Editing a minibinder against 3-deoxy-D-manno-octulosonate 8-phosphate phosphatase

The target is 3-deoxy-D-manno-octulosonate 8-phosphate phosphatase from the FCB group.

Target sequence: MVARLKNIRLLLLDVDGVLTDGGVYYSEDGDEMKKFNIQDGYGIVRVQRAGIVVGIITGRVSSIVTRRARELGITHIRQNMEDKVSAYEDILTSQGVTDAETAYIGDDEPDLPVLKRAGFSAAPADAVDAVRRSVSYVCKREGGRGAVREVIDLILRSRRNV

Starting binder: SDEEELKLYAELDGEMEEMVKKYPFLKEVHRLFLNTALHYFLEHEEVKEKDFRKTMTDFYKKNILKKYLKRKGIVEEMLDTFIRAMVIWAKHQ

A model of the two together, with the target as the first chain:
């Protein structure tokens, strides 16, 4: 149950509604925009420095996501994934980790199959009802407003020796 | 000793798993307890058992007890087991 936070070796993230607030923003020229959270970014760097691998699974395709992942040192990115379970299994296999060693943060119904498998599942405060009812932990913070940082702080706290 | 406490934690965790197998409705109850406990740990650097137990018991009485009155003995056993496990967990984090 909760004791398995100490065993987390892999943190997997949805993008829209998790790293972002779920807004879809276009310019008049049709360029897409995304807003990320600085506190989430710092947390992602810190959790990787603690030896936890971070990955992204998203149903959309965005060079913005690729750029953000590069900035944060995230090397496991799966975009254009309608079947998120396939992407999840591929990453777990490549890292030699189990469901029990994996944390996943998601916000919407496409995330449910992965959320049900992950050893620790979490959702932002503003995730859809079906997701909030199914996860181990519902954040106090919203998507794109520190929810990812909140989960990271829990993981890092579980690994302190004092 | 730390070794004895970690052994007890594993036993308590196993007890909760068996309770959920026997009473599947406890899966949702455990989830609510866990969510409340993790919020508490984020807000409190040091976890004092007395204060944590009060917080969890108050949460149970306010949010859970009424729904499960006919089975309150089973739920209260899960709550006590959960509190004892989480105090050890927090001490060794």
């Amino acid at each position: 149950m909760v004791a398995r936070l100490k065993n987390i070796r892999l943190l997997l993230l949805d993008v829209d509604g998790v790293l972002t607030d779920g807004g879809v923003y276009y310019s008049e020229d049709g360029d897409e925009m995304k807003k990320f959270n600085i506190q989430d970014g710092y947390g992602i760097v810190r959790v990787q420095r603690a030896g936890i691998v971070v990955g992204i699974i998203t149903g959309r395709v965005s060079s913005i996501v690729t750029r953000r992942a590069r900035e944060l040192g995230i090397t496991h990115i799966r975009q254009n994934m309608e079947d998120k379970v396939s992407a999840y299994e591929d990453i777990l296999t490549s890292q030699g980790v189990t469901d029990a060693e994996t944390a996943y943060i998601g916000d919407d119904e496409p995330d449910l199959p992965v959320l049900k498998r992950a050893g620790f599942s979490a959702a932002p405060a503003d995730a859809v009802d079906a997701v909030r009812r199914s996860v181990s932990y519902v954040c106090k913070r919203e998507g794109g407003r520190g929810a990812v940082r909140e989960v990271i702080d829990l993981i890092l706290r579980s690994r302190r020796n004092v | 000793s730390d070794e004895e406490e970690l052994k007890l934690y594993a036993e308590l965790d196993g007890e909760m798993e068996e309770m959920v197998k026997k009473y599947p409705f406890l899966k949702e109850v455990h989830r609510l307890f866990l969510n409340t406990a993790l919020h508490y740990f984020l807000e409190h650097e040091e976890v004092k058992e007395k204060d944590f137990r009060k917080t969890m018991t108050d949460f149970y009485k306010k949010n859970i007890l009424k729904k499960y009155l006919k089975r309150k003995g089973i739920v209260e056993e899960m709550l006590d087991t959960f509190i004892r496990a989480m105090v050890i967990w927090a001490k060794h984090q």

All structures and binding changes here are computer predictions, not laboratory measurements.

Problem: Binder Arg31 hydrogen-bonds to the backbone of target Arg133, and binder Leu34 rests on target Val2. Which is predicted to bind more strongly, the starting design or the R31Y, L34I variant?

Solution: Neither; they look equivalent, so the starting design remains the current lead. Tyr31 still lies against Arg133 without the hydrogen bond, and Ile34 shifts to target Met1. That bond may be dispensable.

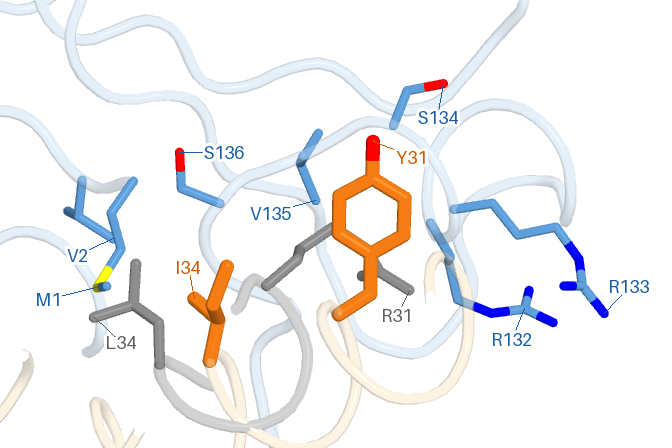
R31Y and L34I near target Met1, Val2 and Arg133, with old side chains gray, new ones orange and target residues blue. Here and below, any dashes link polar atoms that lie close in one sampled model; the text goes by what most predictions agree on, which may be fewer bonds.

Problem: Binder Glu17 grazes target Met1, while Arg31 meets target Arg133. Is predicted binding weaker or stronger with E17S and R31P?

Solution: Weaker, and no reliable pose emerges. Proline lacks the backbone NH that a helix needs and probably distorts helix 2, though the edits are not separated.

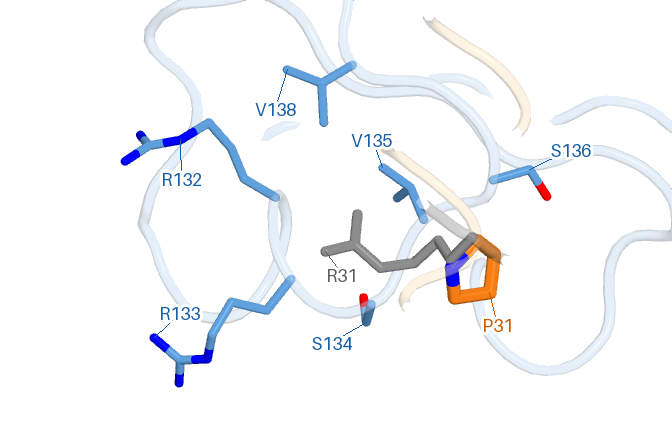
R31P overlaid on the earlier design's pose, near target Arg132, Arg133 and Ser134.

Problem: Binder Leu42 contacts target Glu150, Asp153 and Leu154. Does L42M make a worse predicted binder than the current lead?

Solution: No, a better one, and L42M is carried forward. Met42 keeps Asp153 and Leu154, and binder Arg31 adds target Ser134. A flexible, unbranched chain may fit this partly charged patch more comfortably.

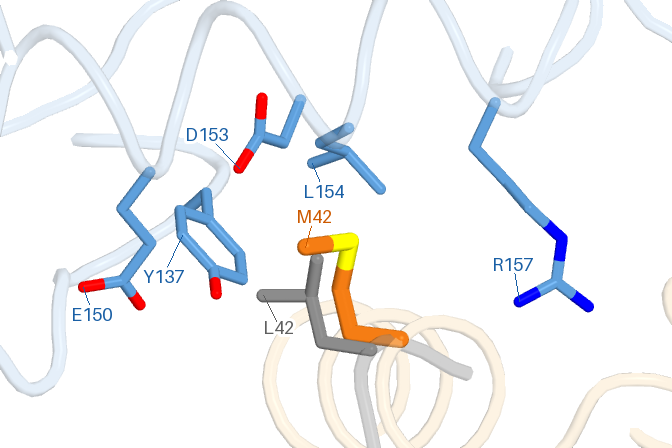
L42M near target Glu150, Asp153 and Leu154.

Problem: Binder His39 lies against target Tyr137 and Lys140, hydrogen-bonding to Tyr137 and the Val138 backbone. Which should bind more strongly, H39R or the current lead?

Solution: The current lead, by prediction. Arg39 keeps Val138 and Lys140 but loses Tyr137. That loss, plus a positive charge beside lysine, likely explains the drop.

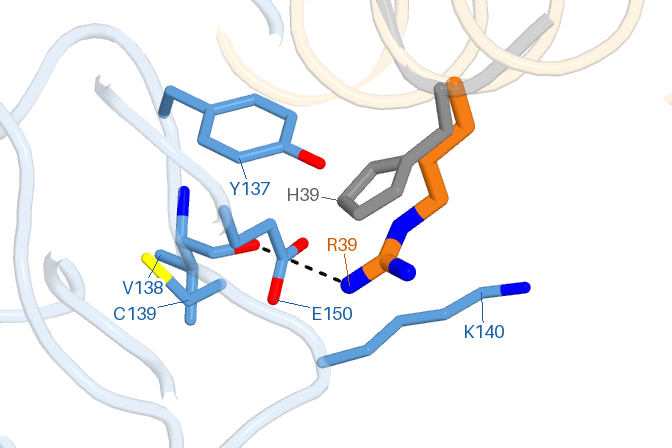
H39R near target Tyr137, Val138 and Lys140.

Problem: Binder Leu38 sits on target Phe120 and Tyr137, while Met86 has no consistent contact. Do L38I and M86I weaken or strengthen predicted binding?

Solution: They weaken it greatly, leaving the pose uncertain. Isoleucine branches close to the backbone and may fit the aromatic patch poorly, but M86I could also contribute.

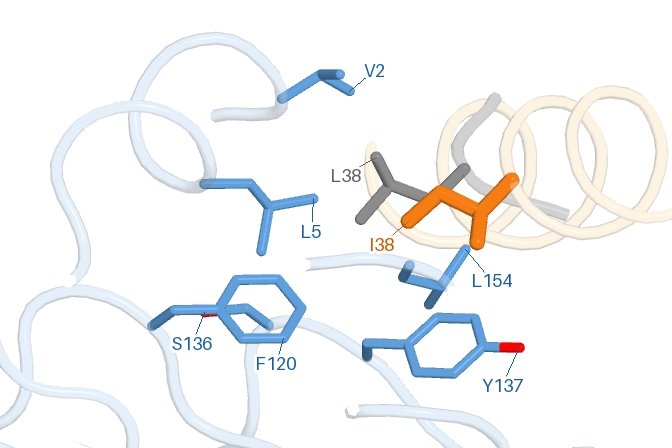
L38I near target Phe120, Tyr137 and Leu154.

Problem: Binder His30 touches target Met1, and Leu34 touches target Val2 and Ser136. Is the binder expected to be worse after H30F and L34Y?

Solution: Yes, far worse, with no dependable placement on the target. The larger rings may crowd the target's N-terminus, although neither is tested alone.

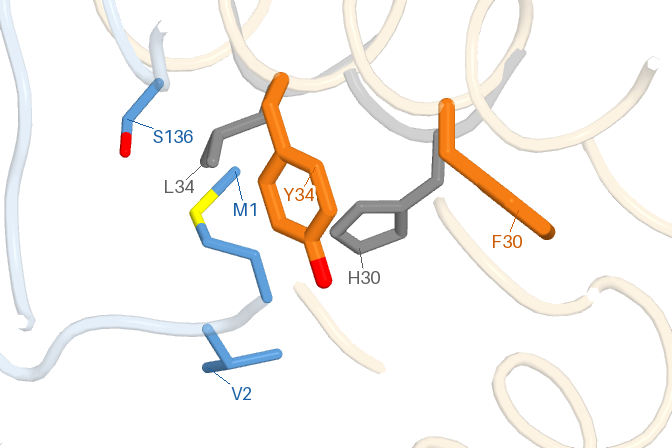
H30F and L34Y near target Met1, Val2 and Ser136.

Problem: Binder Arg31 hydrogen-bonds to the backbones of target Arg132 and Arg133. How does R31E rank against the current lead?

Solution: The current lead is predicted to bind far more strongly, and the variant has no clear pose. Since tyrosine was tolerated, lost hydrogen bonds seem an incomplete explanation. A negative charge may be unwelcome beside backbone carbonyl oxygens, even with target arginines nearby.

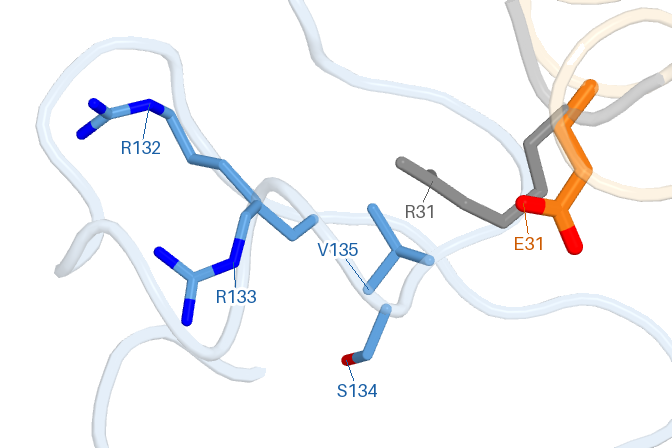
R31E near target Arg132, Arg133 and Ser134.

Problem: Binder Tyr9 brushes target Met1 and Val2, and Asp13 rests on Met1. Weaker or stronger in the model: the binder with Y9L and D13E?

Solution: Stronger, and both edits are kept. Neither new residue holds a lasting target contact, so the contacts leave the gain unexplained. Leucine and glutamate both favor helices and may steady helix 1.

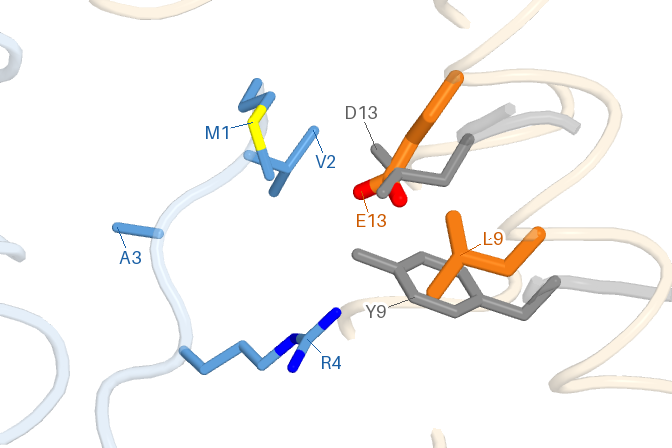
Y9L and D13E near target Met1, Val2 and Ala3.

Problem: Binder Leu34 touches target Ser136, and Glu43 forms a salt bridge with target Lys140. Do L34F and E43D worsen predicted binding?

Solution: Yes, greatly. Asp43 keeps the bridge and Phe34 adds target Val2, but binder Phe41 loses its packing against target Leu154 and Arg157. The bulkier ring or the shorter acid may shift helix 2.

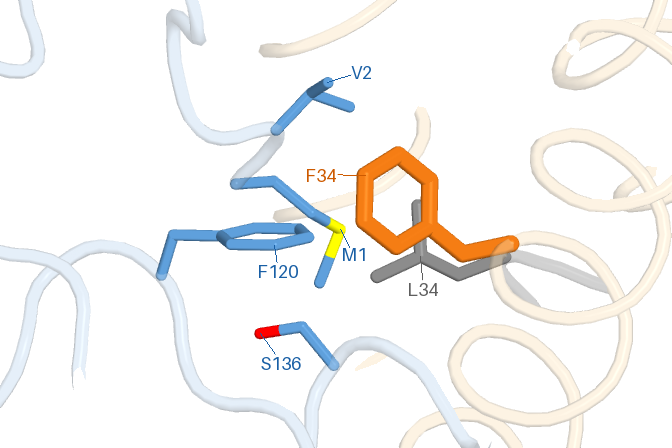
L34F near target Val2, Phe120 and Ser136.

Problem: Binder Trp89 covers target Val2 and Leu5, and the His92 backbone hydrogen-bonds to target Lys6. Which is predicted to bind more strongly, the current lead or the W89F, H92N variant?

Solution: The variant, which becomes the current lead. Phe89 adds target Lys6 and Ser158, while Asn92 makes only glancing contact. Binder Leu9 now reaches target Ala3, and Glu13 hydrogen-bonds to the Val2 and Ala3 backbones. The smaller ring may let the target's N-terminus settle closer.

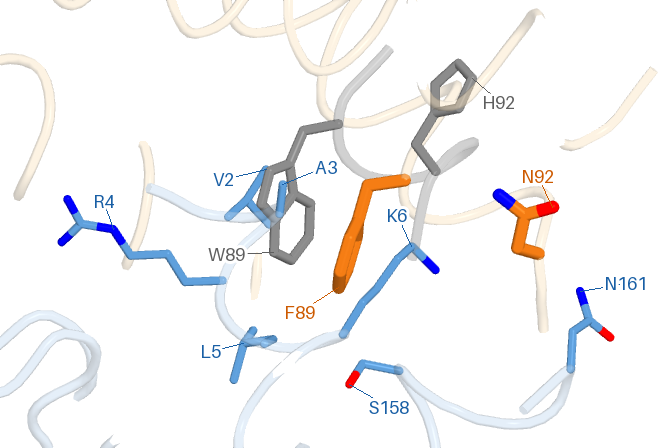
W89F and H92N near target Val2, Leu5, Lys6 and Ser158.

Problem: Binder Val20 and Thr81 make no regular target contact. Is modelled binding weaker or stronger with V20I and T81I?

Solution: Stronger, so both are carried forward. Ile20 only skims target Met1 and Ile81 has no stable contact, but binder Met16 now meets Met1. Better packing within the binder is a possible cause.

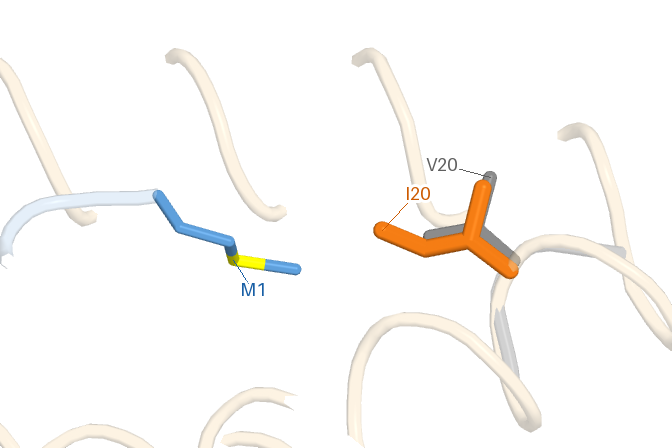
V20I near target Met1.

Problem: Binder Met16 rests on target Met1, whereas Met78 has no persistent contact. Do M16L and M78Y give a worse predicted binder?

Solution: Yes, much worse. Neither new residue engages the target steadily, and binder Leu9 and Glu13 stop packing against target Ala3. Either edit could have displaced helix 1.

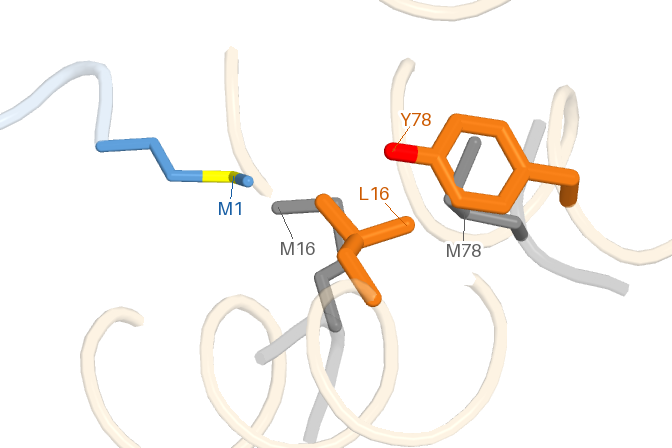
M16L and M78Y, with target Met1.

Problem: Binder Phe41 lies on target Leu154 and Arg157, and Met42 on target Asp153 and Leu154. How does the F41W, M42L variant rank against the current lead?

Solution: The current lead is predicted to bind more strongly. Trp41 adds target Ser158, while Leu42 trades Asp153 for Glu150. Leucine already trailed methionine here, so tryptophan need not be the cause.

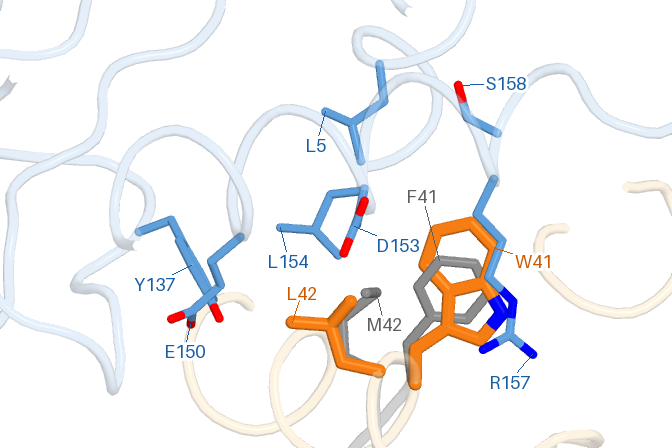
F41W and M42L near target Asp153, Leu154, Arg157 and Ser158.

Problem: Binder His39 hydrogen-bonds to target Tyr137 and the Val138 backbone. Does H39Q weaken or strengthen predicted binding?

Solution: It weakens it sharply. Gln39 still touches target Tyr137 and Lys140 but makes neither hydrogen bond. Histidine's ring seems to position both bonds in a way that glutamine and arginine do not.

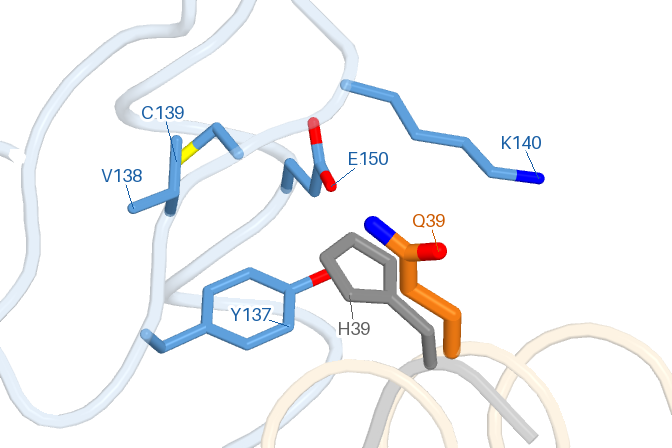
H39Q near target Tyr137, Val138 and Lys140.

Problem: Binder Met42 contacts target Asp153 and Leu154, and the Asn92 backbone bonds to target Lys6. Is predicted binding worse after M42G and N92D?

Solution: Yes, far worse, and the pose becomes unreliable. Glycine removes the side chain and tends to loosen helices, making it the likelier cause, though N92D may share the blame.

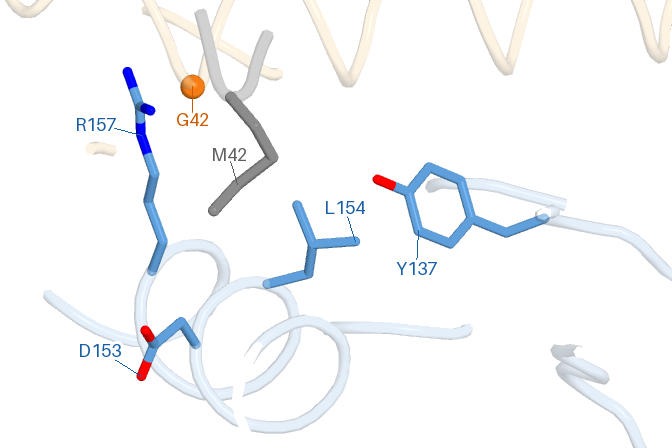
M42G near target Asp153, Leu154 and Arg157.

Problem: Binder Glu17 touches target Met1, and Glu46 grazes target Arg157. Which should bind more strongly, the current lead or the E17Q, E46R variant?

Solution: Neither is predicted to have the advantage, so the current lead stays. Gln17 and Arg46 keep the same contacts, suggesting that charge matters little at these edges.

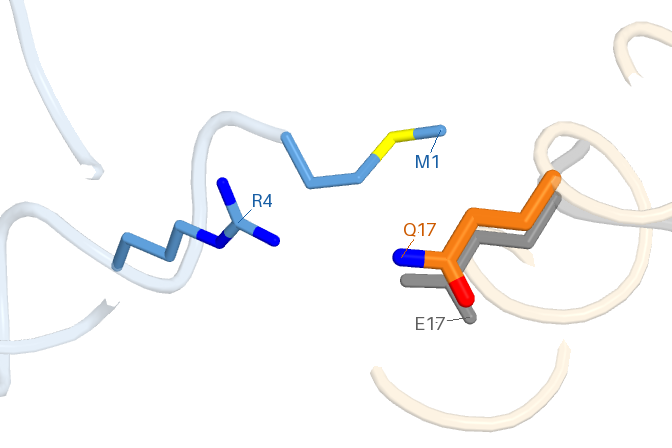
E17Q near target Met1 and Arg4.

Problem: Binder Asn35 hydrogen-bonds to the backbone of target Val138, and Phe89 contacts target Val2, Leu5, Lys6 and Ser158. Weaker or stronger by prediction: N35Q with F89L?

Solution: Much weaker, without a trustworthy pose. Glutamine may overshoot the backbone partner, and leucine may underfill the ring's site; their effects cannot be separated.

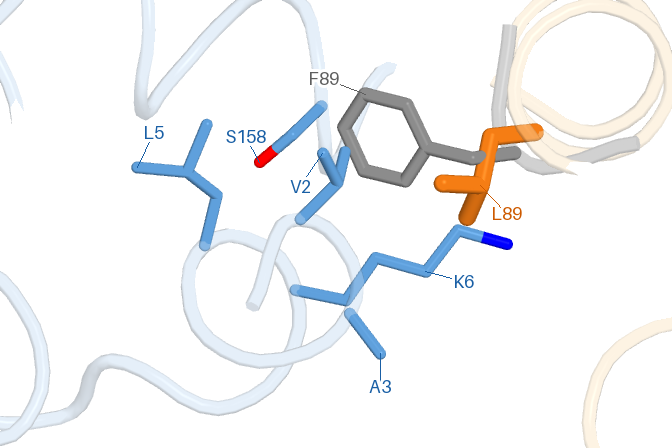
F89L near target Val2, Leu5, Lys6 and Ser158.

Problem: Binder Phe89 spans target Val2, Leu5, Lys6 and Ser158. Is the binder expected to be worse after F89W?

Solution: Yes, far worse. Trp89 keeps only Val2 and Leu5, and binder Glu13 loses its hydrogen bonds to the target backbone. This lone reversal supports crediting phenylalanine for the earlier gain, probably because tryptophan is too bulky.

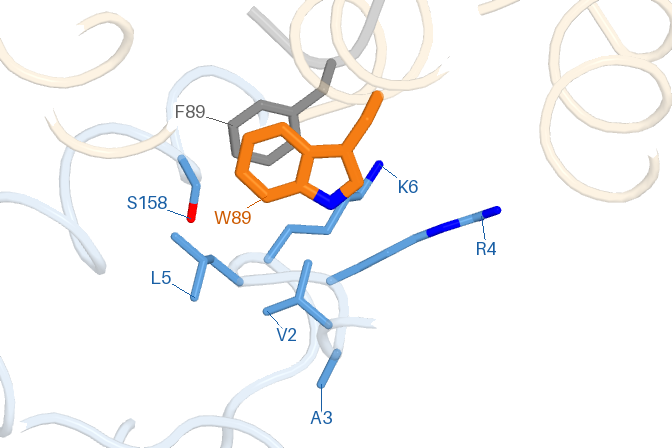
F89W near target Val2, Leu5, Lys6 and Ser158.

The best design carries Y9L, D13E, V20I, L42M, T81I, W89F and H92N. It is predicted to bind far better than the start, with a confidently modelled interface.

Final binder: SDEEELKLLAELEGEMEEMIKKYPFLKEVHRLFLNTALHYFMEHEEVKEKDFRKTMTDFYKKNILKKYLKRKGIVEEMLDIFIRAMVIFAKNQ

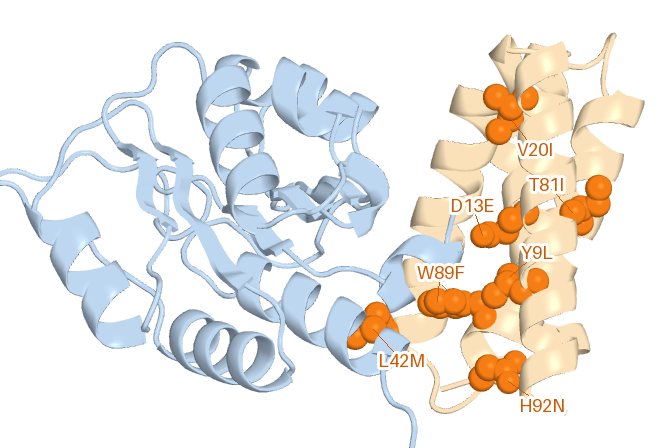
The final complex, with the target pale blue, the binder pale orange and changed side chains as orange spheres.

The predictions favor an interface carried by binder helix 2, with His39 bonding to target Tyr137 and Val138, and flexible Met42 against target Asp153 and Leu154. Less directly tested are Arg31 and Asn35 bonding to the target backbone, aliphatic residues at 34 and 38, Phe41 on target Leu154 and Arg157, and an acid at 43 facing target Lys140. At the target's N-terminus, they favor binder Phe89, supported by Leu9, Glu13 and Met16.

They disfavor glutamate at binder position 31, arginine or glutamine at 39, and tryptophan at 89. Paired edits also caution against proline at 31, aromatic rings at 34, isoleucine at 38 and glycine at 42.